User: How does a binder grip a site that combines greasy side chains with a strand edge whose backbone needs hydrogen-bond partners? The target is a DNA-binding Lrp family transcriptional regulator from Kutzneria, and the design is a 68-residue minibinder.

Target: MADSVRLDPVDLAILRELQNDARISNKELAAVVGIAPSTCLDRVARLRSAGVIVGTVLRVDATALGRPLQALLFIRVQPHRGVLEPFVKHALAQPETRAVFHLTGPDDFMVHVAATSAADLQRLVLDEFTARPEVALVHTTLIFQQWDGGPLLPPTTSG

Starting binder: GVKEHLETTLSFAQEVLRRGIRNSRLSLHIIEETENGIYEVSFDIDFGSPDEEQKAVIKAIEEELAKL

Reply: This one lays its first helix against the target's nonpolar side chains and pairs its first strand with target V138 and T140. Every structure and outcome here is a computed prediction, not a measurement. Each candidate is made from, and compared with, the parent, meaning the best design so far.

User: Binder E15, on the helix, rests against target Q122, and loop residue I21 against target L126. Is E15D+I21Q expected to enhance or reduce affinity?

Reply: It is expected to reduce it, and no reliable binding arrangement emerges. Polar glutamine may suit the target leucine less than isoleucine does, but neither replacement is tested alone.

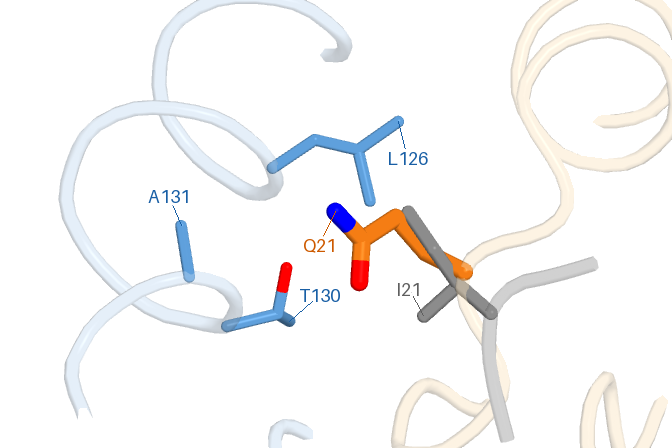
I21Q near target L126, T130 and A131, with the old side chain gray, the new one orange and target residues blue. These views use one predicted model apiece and draw its polar contacts as dashes; only those that persist from model to model count as bonds in the text.

User: On the helix, S11 hydrogen-bonds to target Q122, while F12 nestles among target L121, Q122, V125 and T140. Is S11A+F12Y a poorer binder than the parent?

Reply: Yes, it is predicted to be poorer, with uncertain placement. Losing serine's hydroxyl or pushing tyrosine's into a largely nonpolar pocket could each be responsible.

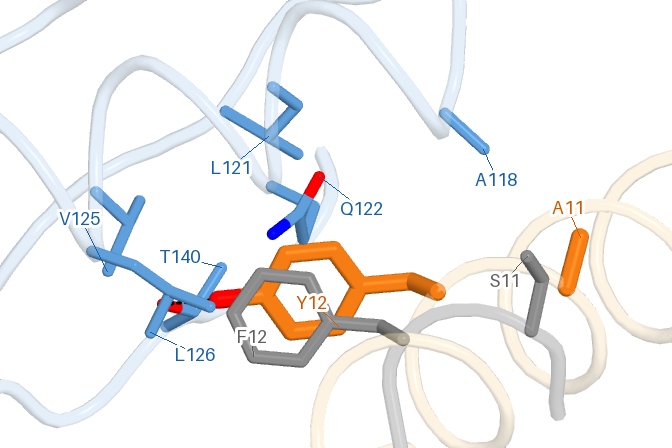
S11A+F12Y with target A118, L121, Q122, V125, L126 and T140.

User: Strand residue S27 touches and hydrogen-bonds to target H139, and pairs backbones with target T140. What's the binding outcome of S27L?

Reply: A predicted reduction, with no dependable contacts to inspect. Leucine lacks the hydroxyl and may be too bulky here.

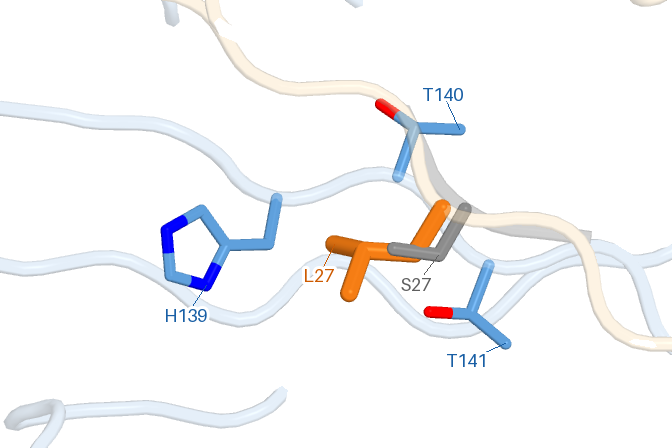
S27L beside target H139, T140 and T141.

User: Loop residue N23 hydrogen-bonds to the backbone of target T130 and V135, and its own backbone bonds to target V138. With N23S, does the binder hold on any differently?

Reply: Yes, it is predicted to lose hold, and its position becomes unclear. Serine probably cannot bridge the backbone groups that asparagine's amide reaches.

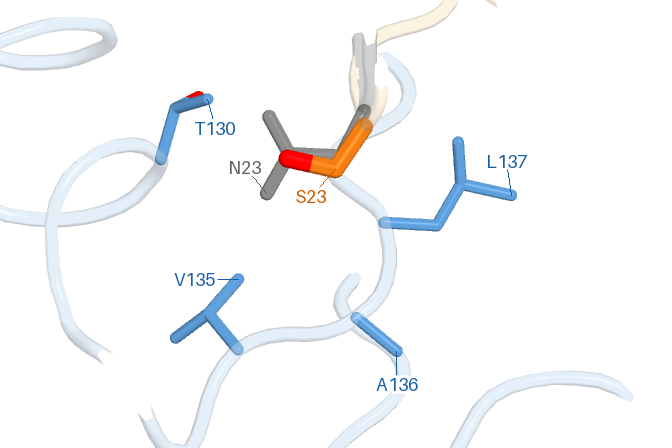
N23S near target T130, V135, A136 and L137.

User: On the helix, H5 lies against target L142 and F144 and bonds to the target's I143 backbone. Binder T8 meets target L69, A118 and L142. Does H5T+T8I bind more tightly or more loosely?

Reply: More tightly in the prediction, so it becomes the parent. T5 only grazes target L142 and F144, while I8 keeps threonine's neighbors. Isoleucine plausibly matches that nonpolar patch better, though the two effects cannot be separated.

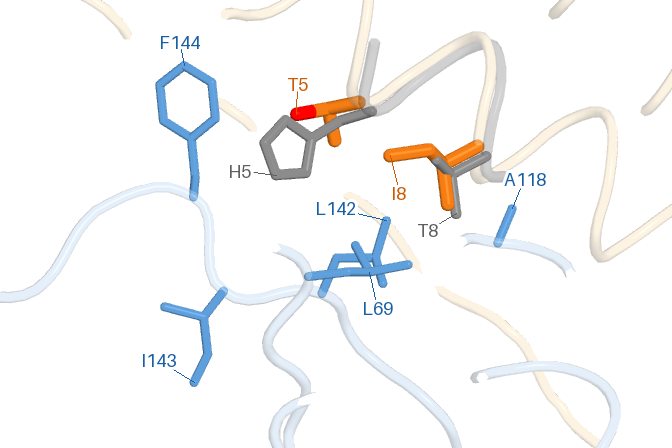
H5T+T8I with target L69, A118, L142, I143 and F144.

User: Binder E15 leans on target Q122, and strand residue E32 just brushes target F144. Is binding diminished in E15Y+E32P?

Reply: Yes, predicted binding is greatly diminished, with no trustworthy arrangement. Proline may distort the strand, or tyrosine may crowd the contact with the target helix.

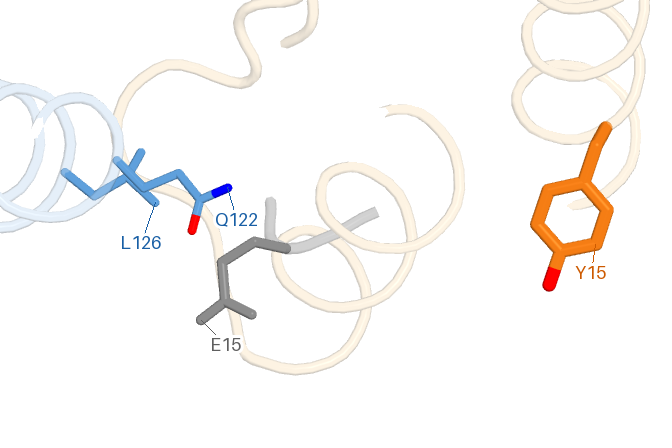
E15Y laid onto the parent's pose, beside target Q122 and L126.

User: Is E15G, which removes that side chain beside target Q122, expected to enhance or reduce affinity?

Reply: It is expected to do neither, so the parent stays. G15 makes a backbone hydrogen bond to target Q122, while binder S11 loses its bonds there and L26 leaves target T140. Binder T5 settles against target F144, and I21 and N23 against target T130. These shifts may offset one another, leaving the glutamate dispensable.

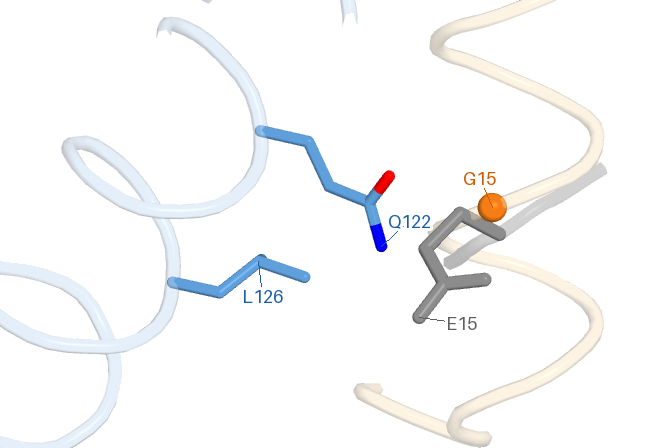
E15G near target Q122 and L126.

User: Binder I8 sits among target L69, A118 and L142, and S27 bonds to target H139 and T140. Is I8L+S27L a poorer binder?

Reply: Yes, far poorer by prediction, and it cannot be placed with confidence. S27L already hurts the earlier parent, and leucine's different branching at position 8 may add to the cost.

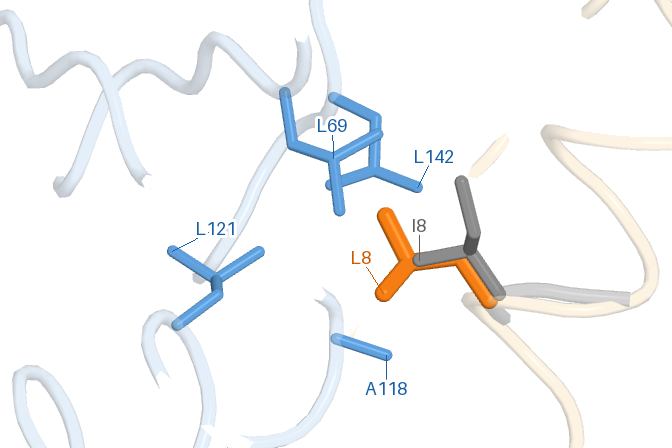
I8L among target L69, A118, L121 and L142.

User: Helix residue R19 lies along target L126 and forms a salt bridge with target D127. What's the outcome of R19Y?

Reply: A reduction in predicted binding. Y19 meets target Q122 and L126, but the salt bridge goes, as do binder S11's bonds to target Q122 and I8's contact with target A118. New packing elsewhere, on target F144 and T130, apparently cannot compensate.

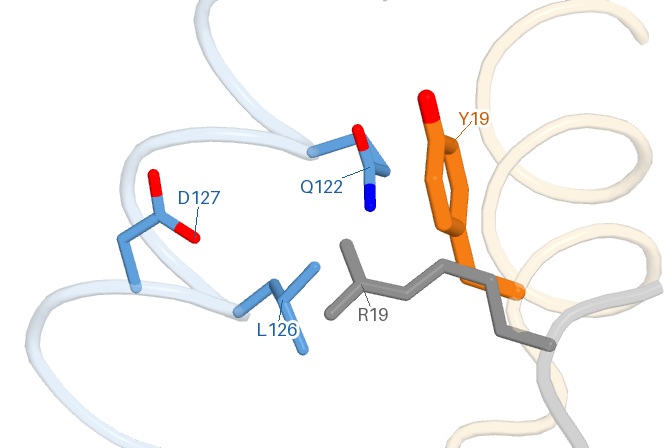
R19Y beside target Q122, L126 and D127.

User: If S27A removes the strand's hydroxyl next to target H139, does the binder hold on differently?

Reply: Yes, its modelled hold weakens. A27 still touches target H139 and pairs with target T140, but the hydrogen bond to the histidine is gone. That suggests the bond matters and small size is not enough.

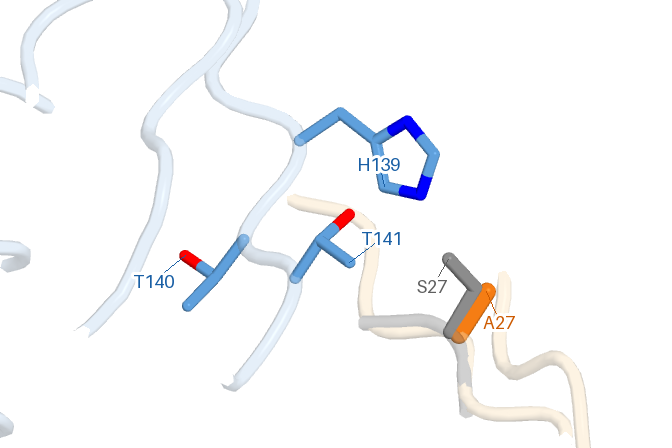
S27A with target H139, T140 and T141.

User: Binder F12 occupies the pocket by target L121 and V125, and N23 bonds to the target backbone. Does F12W+N23K bind more tightly or more loosely?

Reply: Much more loosely, as predicted, with no settled position. Tryptophan may overfill the pocket, and lysine cannot copy an amide's bonding, but their shares are unknown.

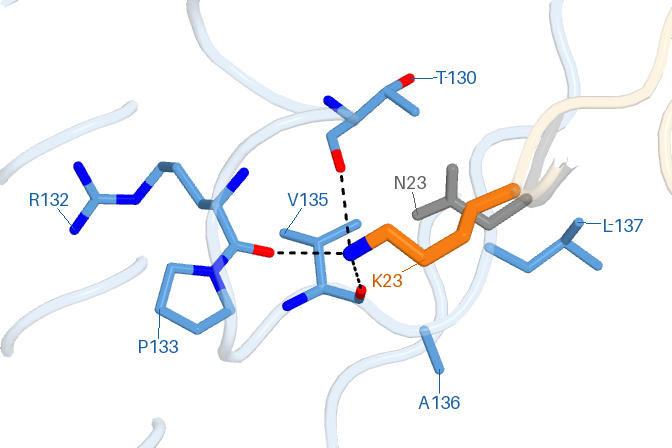
N23K near target T130, R132, P133, V135, A136 and L137.

User: Is R19T, replacing the arginine that meets target L126 and D127, expected to enhance or reduce affinity?

Reply: It is expected to reduce it. T19 still touches target L126 but forms no salt bridge. Binder V16 loses target L126 and S11 its bonds to target Q122, despite added packing on target F144 and T130. As with tyrosine, the missing charge is a likely cause.

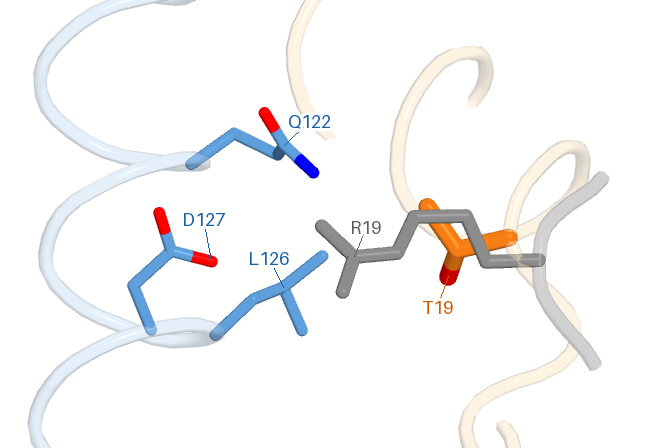
R19T beside target Q122, L126 and D127.

User: Binder N23 ties the loop to the target backbone, while strand residue R25 pairs with target V138 and T140 and leans on target H139. Is N23W+R25T a poorer binder?

Reply: Yes, it is predicted to be much poorer, and its contacts are unresolved. Tryptophan may not fit where the amide does, and threonine may cover the histidine less well.

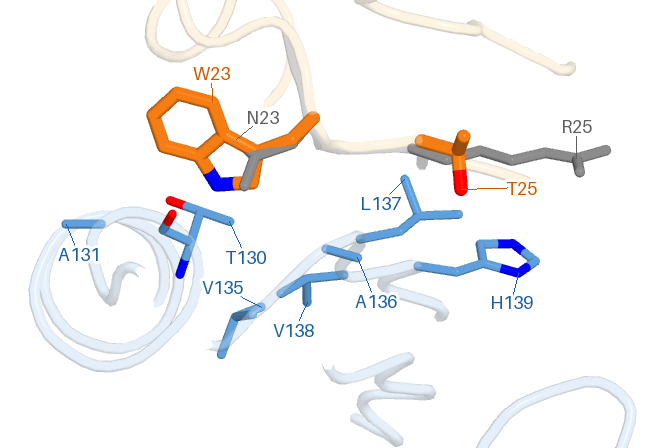
N23W+R25T laid onto the parent's pose, near target T130, V135, V138 and H139.

User: Binder N23 bonds to target T130, V135 and V138, and S27 to target H139 and T140. What's the outcome of N23Q+S27D?

Reply: A large predicted reduction, without a credible docked position. Glutamine's extra carbon could misplace the amide, while aspartate brings a charge that may be costly to bury.

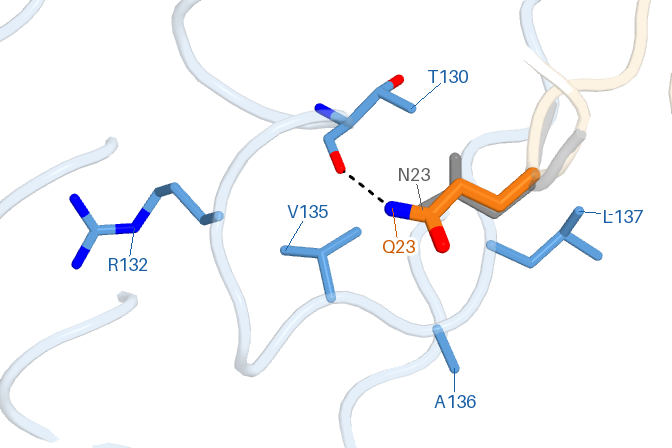
N23Q with target T130, R132, V135, A136 and L137.

User: Binder R19 pairs its charge with target D127, and S27 bonds to target H139. Does R19F+S27T hold on any differently?

Reply: Yes, its predicted hold is far weaker and its placement doubtful. Phenylalanine cannot form the salt bridge. Threonine keeps a hydroxyl, though its methyl might crowd the strand pairing, and neither effect is isolated.

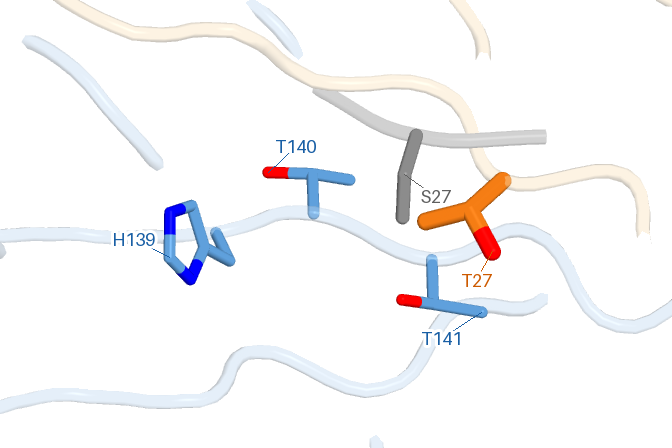
S27T beside target H139, T140 and T141.

User: S24, at the start of the binder's strand, only skims target T130, L137 and V138. Does S24N bind more tightly or more loosely?

Reply: It is predicted to bind more tightly and becomes the parent. N24 hydrogen-bonds to target T130, while binder N23 gives up its bond to that residue's backbone. The longer side chain seems to reach a partner that serine hardly engages, making the exchange worthwhile.

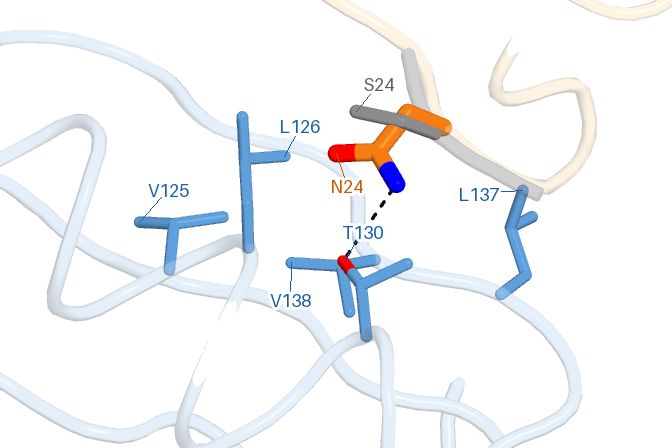
S24N near target V125, L126, T130, L137 and V138.

User: On the helix, T5 lightly contacts target L142 and F144, and T9 grazes target L142. Is binding diminished in T5Y+T9F?

Reply: No, predicted binding is enhanced, and both replacements are kept. Y5 lies against target L142 and F144 and restores the bond to the target's I143 backbone that histidine makes in the starting design. F9 still only grazes target L142, while binder F12 gains target L126. The contacts point toward tyrosine's reach and ring, but a contribution from F9 cannot be excluded.

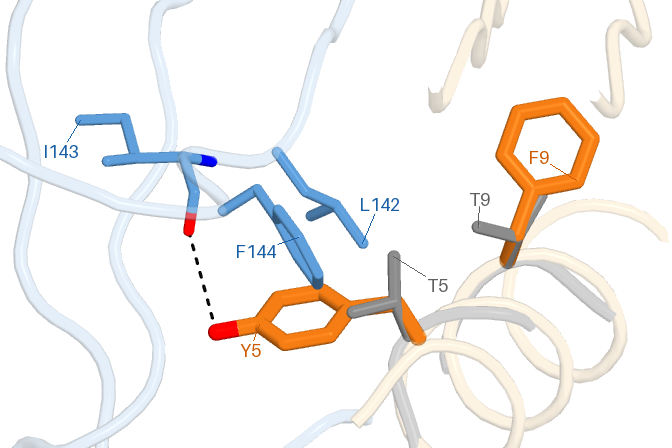
T5Y+T9F with target L142, I143 and F144.

User: Which design comes out best overall?

Reply: That candidate, which carries H5Y+T8I+T9F+S24N relative to the start. It is predicted to bind far better than the starting design, with a confidently modelled interface.

Final binder: GVKEYLEIFLSFAQEVLRRGIRNNRLSLHIIEETENGIYEVSFDIDFGSPDEEQKAVIKAIEEELAKL

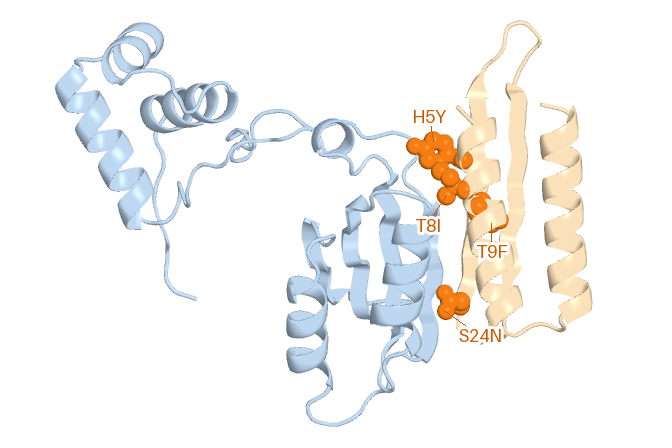
The final complex, with the target pale blue, the binder pale orange and the side chains of H5Y+T8I+T9F+S24N as orange spheres.

User: What does this target want from a binder?

Reply: Along the binder's helix, the predictions favor nonpolar coverage: I8 against target L69, A118 and L142, F12 in the pocket by target L121 and V125, and a hydrogen-bonding ring at position 5 beside target I143 and F144. These preferences come from paired replacements, so individual credit is tentative. Binder V16 and I21 cover target L126, and R19 supplies a positive charge for target D127, whereas E15's side chain appears optional.

Along the target's strand edge, they favor backbone pairing through binder positions 23, 25 and 27, supported by compact polar side chains: N23 for the target's V135 backbone, N24 for target T130 and S27 for target H139. They argue against removing the charge at 19, replacing asparagine at 23, or trading the hydroxyl at 27 for a nonpolar group.